Nanobody mutants against an ACT domain-containing protein

The target was an ACT domain-containing protein from Methanonatronarchaeia.

Target sequence: MKLVKQVSVFLKNQPGELARLFKEIDDGGIDVSAFEIAEAGDFGVIRLITPEPERLKQKLGASDYTVSEVRVISINSGDVSRASAILGRSDINIEYAYSACHIDGENRVIMKVDDPEAGLNAIKK

Starting nanobody, numbered sequentially along the chain: EVQLVESGGGLVQTGDSLRLSCAASGSSFGGYRVAWFRQAPGKQRELVARVLFPVLKLYADFAKVRFTISRDTAKQTVYLQMSSLRPEDTAVYYCAVPGLDSYYWGQGTQVTVSS

A model of the two together, with the target as the first chain:
Amino acid sequence: MKLVKQVSVFLKNQPGELARLFKEIDDGGIDVSAFEIAEAGDFGVIRLITPEPERLKQKLGASDYTVSEVRVISINSGDVSRASAILGRSDINIEYAYSACHIDGENRVIMKVDDPEAGLNAIKK
Amino acid sequence: EVQLVESGGGLVQTGDSLRLSCAASGSSFGGYRVAWFRQAPGKQRELVARVLFPVLKLYADFAKVRFTISRDTAKQTVYLQMSSLRPEDTAVYYCAVPGLDSYYWGQGTQVTVSS
Repeated sequence: MKLVKQVSVFLKNQPGELARLFKEIDDGGIDVSAFEIAEAGDFGVIRLITPEPERLKQKLGASDYTVSEVRVISINSGDVSRASAILGRSDINIEYAYSACHIDGENRVIMKVDDPEAGLNAIKK
Repeated sequence: EVQLVESGGGLVQTGDSLRLSCAASGSSFGGYRVAWFRQAPGKQRELVARVLFPVLKLYADFAKVRFTISRDTAKQTVYLQMSSLRPEDTAVYYCAVPGLDSYYWGQGTQVTVSS
């Protein structure tokens, strides 16, 4: 398990906007390993995991997207029950989580917590 | 863990063709995304071509006409066919497979194109 960078992109909740986003990413030659969409009224938040987070931020920023970066915890899916119990006892909130497939066949879960470094340190013990 | 082995590099002359191979050892290309990168001396590594199997292929502008990425599913091997080679194609060529937050890289194969 480890901390990874997540790139978040704010996108209008309108037809064709996701296709435009992925066209920009594809034009940059940037791989996306996992993503999820969280809807928030007139906007969606697209959460992206990539081998190249800096290139993704630069490409999307140059195309006038609003982007941000946060650190998230990547764990094996088999550890979710144990990790969530540890985080709860440590008073560390899980804000959201989503699944990601990995090339080596190991399923991952991405967790955004309110204190990523403390959360990771707690789970490692 | 994915382990990648490139082969097929060598010294060739301007205008020649060369086929690079990438094989996964210890496991198959379980994912559907494979890429070729290259790094010339003193330059940053750059994308040459990538494939999202079974159908989607993407090429860098310099490669669109002269290079073709393909695979042999039975052999679990991905190829980069390079034609009309030029001295500026001289580089170490790497096969890569994206993991969650980083690439798995091969050791690379040297391609040298003389005038």

All structures and binding outcomes here were computed, and none was measured in an assay.

The first mutant put valine in place of Pro98 in the binder's CDR3 loop, and the predicted verdict was essentially unchanged binding. Proline had rested against target Asp31. Valine also reached target Pro51, and binder Leu100 picked up target Ile110, to no evident benefit. The starting design remained the incumbent.

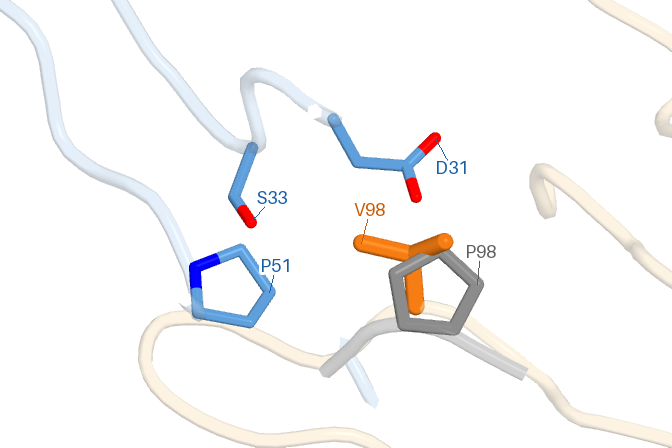
Valine in place of Pro98 near target Asp31, Ser33 and Pro51, with the old side chain gray, the new one orange and target residues blue. These views use one predicted model apiece and draw its polar contacts as dashes; the description keeps to bonds found in a majority of the models.

With glutamine in place of Arg50 and threonine in place of Leu58 in CDR2, plus tyrosine in place of Asp101 in CDR3, the modelled interface was plausibly far less stable. Arg50 and Asp101 had formed salt bridges with target Asp31 and Lys2, respectively. Neutral replacements could not preserve those charge pairs, a possible cause, although the mutant could not be placed reliably.

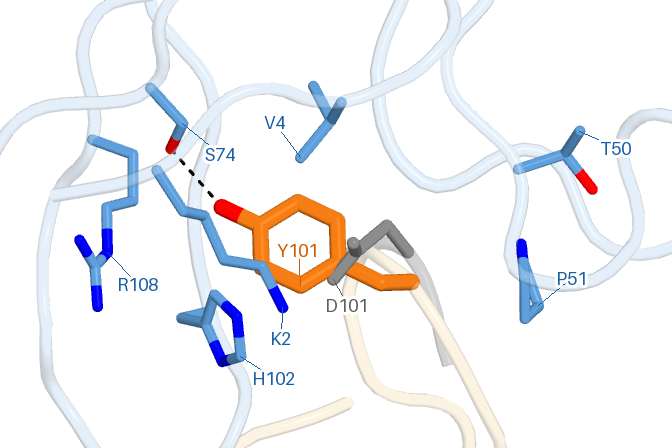
Tyrosine in place of Asp101, with target Lys2, Val4 and Pro51.

Tyrosine in place of Arg33 in CDR1, with threonine in place of Pro98, was classified by prediction as affinity-reducing. Arg33 had hydrogen-bonded to the backbone of target Val32, beside the proline's contact with target Asp31. Without a dependable new pose, neither mutation could be singled out.

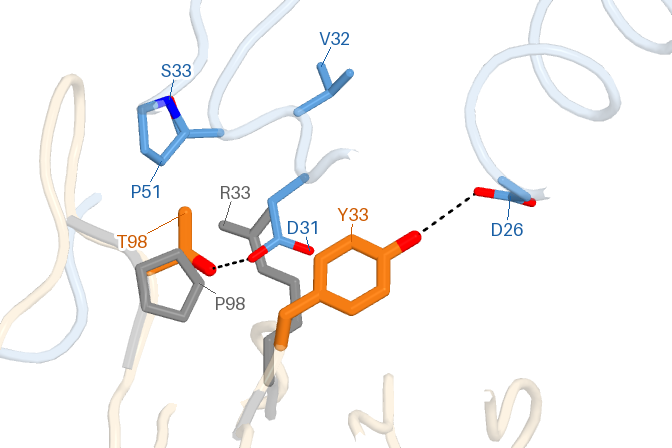
Threonine in place of Pro98 and tyrosine in place of Arg33, with target Asp31, Val32 and Pro51.

Asparagine in place of Arg33, isoleucine in place of Pro98 and glutamate in place of Asp101 rendered the modelled binder less sticky toward the target. The original residues had engaged target Val32, Asp31 and Lys2, respectively. Glutamate conserved the negative charge, but the bound arrangement was too uncertain to show whether the salt bridge survived.

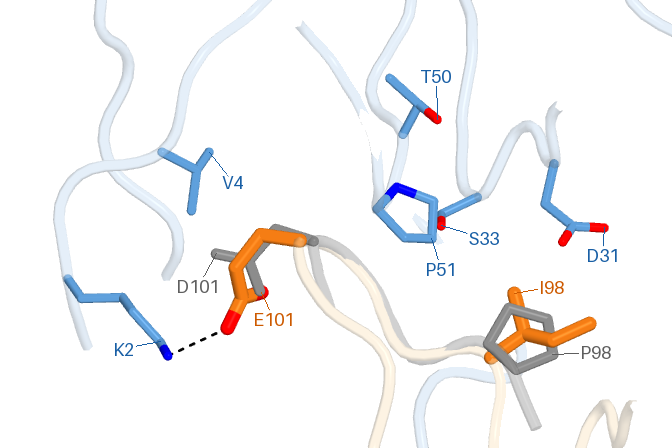
Glutamate in place of Asp101 and isoleucine in place of Pro98, with target Lys2, Val4 and Asp31.

For phenylalanine in place of Tyr104 in CDR3, the computed outcome for target engagement was no appreciable change. Tyrosine had leaned on target Ile103, whereas phenylalanine held no consistent contact. Neither that packing nor the hydroxyl seemed essential. The incumbent stayed.

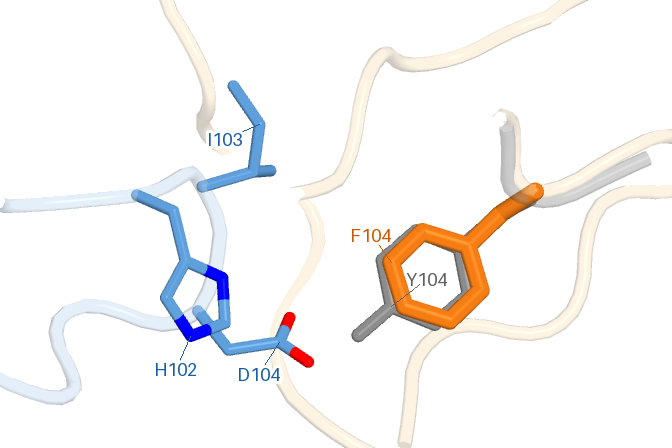
Phenylalanine in place of Tyr104, with target His102, Ile103 and Asp104.

Serine in place of Gly31 in CDR1, tyrosine in place of Arg50 and arginine in place of Tyr104 amounted to a large downgrade in predicted binding. Gly31 had only grazed target Ile103, where Tyr104 packed, while Arg50 had paired with target Asp31. No trustworthy pose emerged. Losing Arg50 was again a suspect, though the other mutations could have contributed.

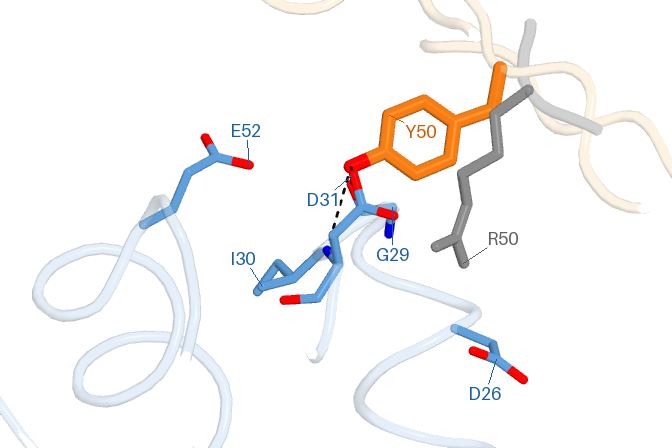
Tyrosine in place of Arg50, with target Gly29, Asp31 and Glu52.

The predicted verdict on phenylalanine in place of Leu58 was improved binding. Leucine had scarcely reached target Asp26 and Gly29, but the ring lay against target Gly28 and Gly29. Glycines leave the backbone exposed, which probably suited a broad, flat side chain. Binder Arg33 also gained packing against target Asp31. This mutant became the incumbent.

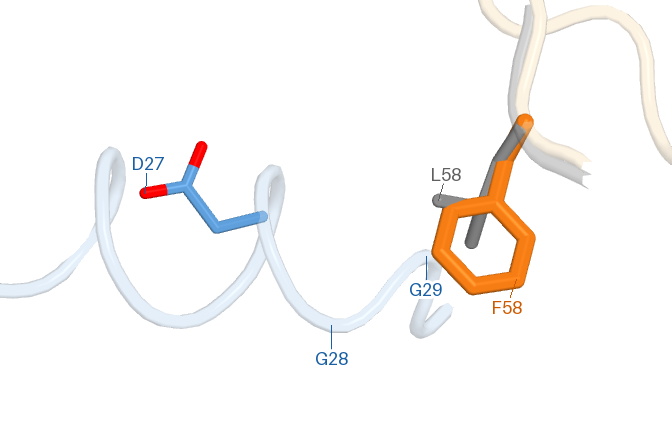
Phenylalanine in place of Leu58, with target Asp27, Gly28 and Gly29 and the old binder laid onto the new pose.

After valine in place of Ser27 in CDR1 and glutamate in place of Ser102 in CDR3, the computed interface was plausibly more stable. Both serines had made only marginal contact. Valine now met target Ile103 in a hydrophobic pairing, and glutamate formed a salt bridge with target Lys2. Either could have supplied the gain. Binder Gly99 traded its hydrogen bond to target Ser33 for one to the backbone of target Ile103, while binder Pro98 and Leu100 gained target Pro51 and Ala100, respectively. Both mutations were carried forward.

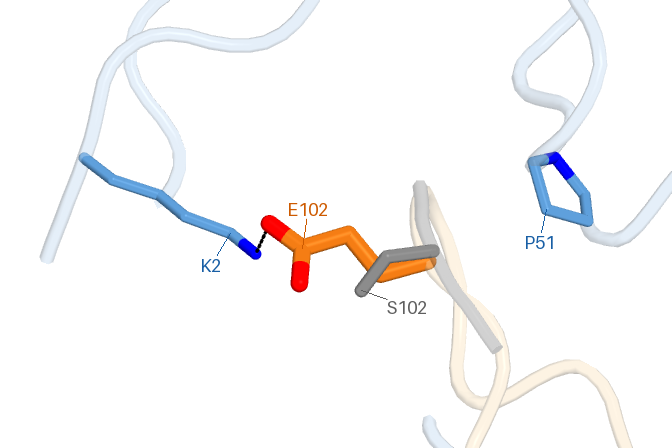
Glutamate in place of Ser102, with target Lys2 and Pro51.

Tyrosines in place of Leu52 and Leu56 in CDR2, with serine in place of Leu100 in CDR3, were classed as strongly affinity-reducing in the prediction. Leu100 had nestled among target Ser33, Ile49, Ala100, His102 and Arg108. Serine instead hydrogen-bonded to target Lys2 and Asp104, the pose shifted, and binder Val27 lost target Ile103. Neither tyrosine made substantial contact. Small, polar serine probably could not replace leucine's packing, though it was not tested alone.

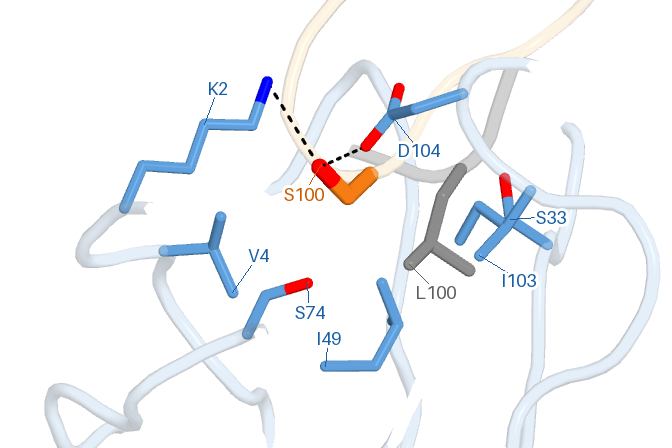
Serine in place of Leu100, with target Lys2, Ser33, Ile49 and Asp104.

Leucine in place of Phe53 in CDR2, with aspartate in place of Glu102 and phenylalanine in place of Tyr103 in CDR3, left the modelled binder far less sticky. Position 53 had no lasting contact before or after. The shorter aspartate lost the salt bridge to target Lys2. Phenylalanine still lay against target Pro51 and Glu52 but lacked the hydroxyl that had bonded to the latter. Binder Gly99 also switched back from target Ile103 to Ser33, and binder Leu100 lost some packing. Both the acid's reach and the hydroxyl may have mattered.

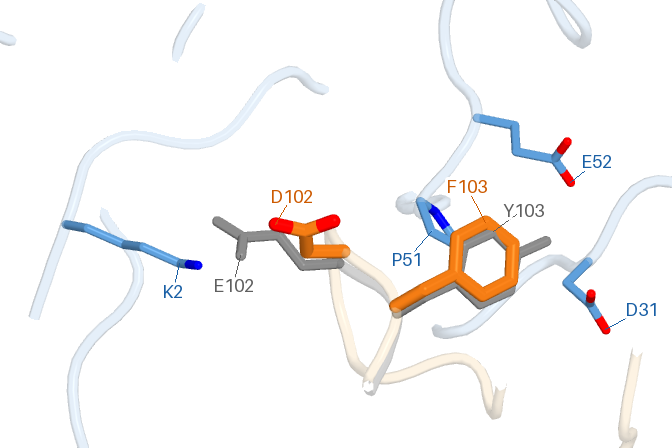
Phenylalanine in place of Tyr103 and aspartate in place of Glu102, with target Lys2, Pro51 and Glu52.

The expected outcome of phenylalanine in place of Arg33, histidine in place of Phe53 and arginine in place of Tyr103 was a large loss of engagement. In the incumbent, Arg33 had formed a salt bridge with target Asp31, and Tyr103 had covered target Pro51 and Glu52. Removing both may have been costly, but the new pose was too doubtful to interpret.

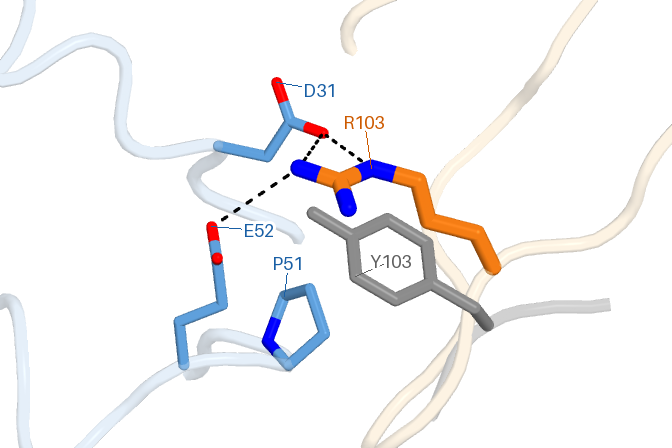
Arginine in place of Tyr103, with target Asp31, Pro51 and Glu52.

Aspartate in place of Ser28 in CDR1 read as a roughly neutral mutation for predicted binding. Serine had hydrogen-bonded to the backbone of target Ile103, and aspartate kept no stable contact, so those bonds appeared dispensable. The mutation was not retained.

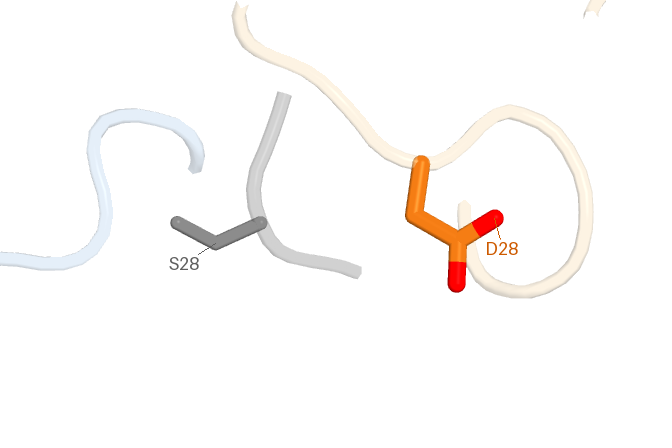
Aspartate in place of Ser28, with the old binder laid onto the new pose and no target residue close enough to draw.

For asparagine in place of Leu52, isoleucine in place of Leu56 and phenylalanine in place of Tyr104, the computed verdict was about the same binding. Position 52 remained peripheral, position 56 loosened its contact with target Asp26, and phenylalanine preserved the packing against target His102 and Ile103. Hydrophobic contact with that aspartate seemed to offer little. The incumbent stood.

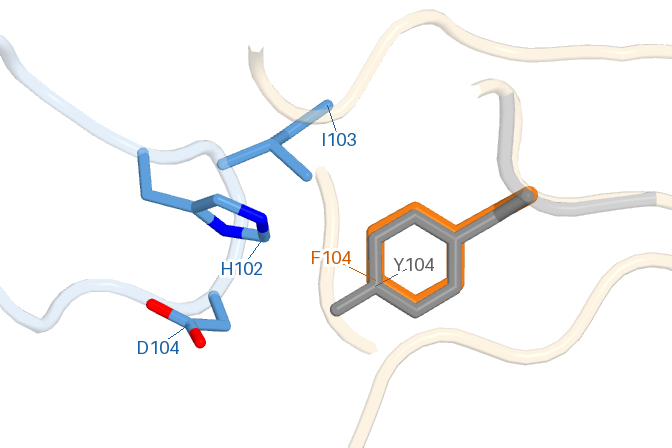
Phenylalanine in place of Tyr104, shown with target His102, Ile103 and Asp104.

With asparagine in place of Arg33, lysine in place of Leu52 and serine in place of Leu56, the predicted interface was plausibly more stable. Where leucine had merely brushed the surface, Lys52 formed a salt bridge with target Asp26 and a hydrogen bond to the backbone of target Ile30. Asn33 replaced arginine's contacts with a hydrogen bond to target Asp31, and Ser56 let go of target Asp26. The new charge pair was a reasonable explanation, but no mutant isolated it. All three mutations entered the incumbent.

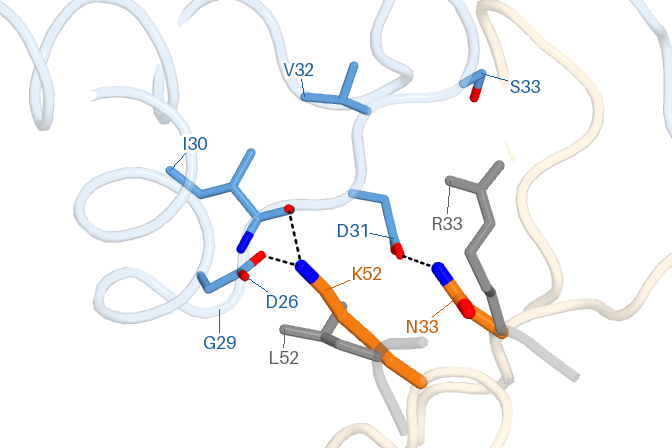
Asparagine in place of Arg33 and lysine in place of Leu52, with target Asp26, Ile30 and Asp31.

Leucine in place of Phe58 with aspartate in place of Tyr103 was predicted to be strongly affinity-reducing. Phe58 had covered target Gly28 and Gly29, and Tyr103 had hydrogen-bonded to target Asp31 and Glu52. The reversion removed a previously helpful ring, and those target acids might have repelled the aspartate, although no reliable pose was available to confirm this.

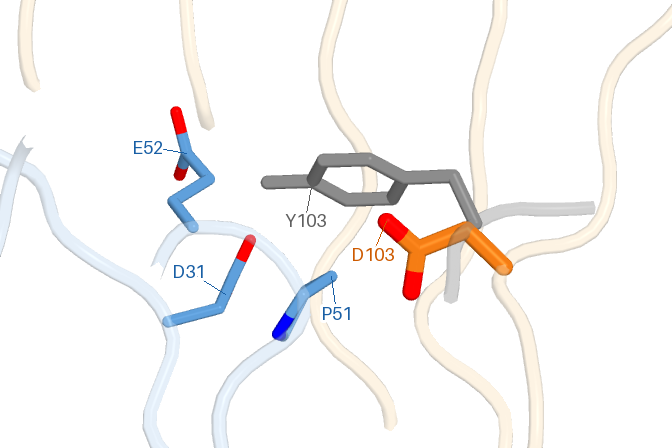
Aspartate in place of Tyr103, laid onto the earlier design's pose, with target Asp31, Pro51 and Glu52.

Isoleucine in place of Leu100 and glutamate in place of Asp101 made the modelled binder less sticky. Isoleucine kept leucine's contacts and added target Cys101, while glutamate kept the salt bridge to target Lys2. These contacts did not explain the decline. Binder Gly99, however, lost its backbone hydrogen bond to target Ile103, suggesting that altered branching or length disturbed the loop.

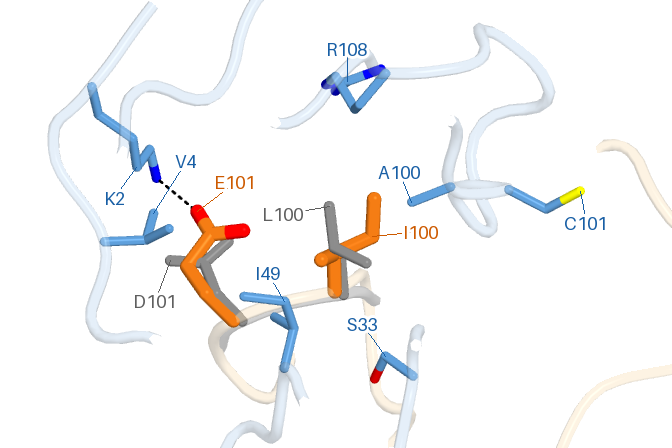
Isoleucine in place of Leu100 and glutamate in place of Asp101, with target Lys2, Ile49 and Cys101.

The best design overall carried Val27, Asn33, Lys52, Ser56, Phe58 and Glu102. Its predicted binding was far better than the starting design's, and its interface was modelled with confidence.

Final sequence: EVQLVESGGGLVQTGDSLRLSCAASGVSFGGYNVAWFRQAPGKQRELVARVKFPVSKFYADFAKVRFTISRDTAKQTVYLQMSSLRPEDTAVYYCAVPGLDEYYWGQGTQVTVSS

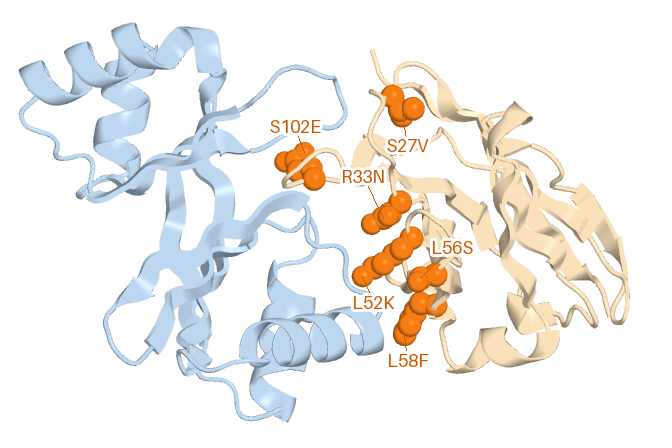
The whole final complex, with the target pale blue, the binder pale orange and side chains that differ from the start as orange spheres.

In CDR3, the predictions favored leucine at 100 against target Ile49 and its neighbors, aspartate at 101 and glutamate at 102 beside target Lys2, and tyrosine at 103 bonding to target Asp31 and Glu52. The preferred design also met target Ile103 with the Gly99 backbone and a small hydrophobic side chain at 27.

In CDR2, they favored positive residues at 50 and 52 facing target Asp31 and Asp26, and phenylalanine at 58 over the target's glycine pair, the only gain traced to a single mutation. Binder positions 28, 98 and 104 each tolerated a substitution, and small polar residues at 33 and 56 were accepted alongside Lys52.

The changes to avoid, all inferred from combined mutations, were removing the charge at binder position 50 or 101, lengthening Asp101, shortening Glu102, and replacing Leu100 or Tyr103, even with close chemical relatives.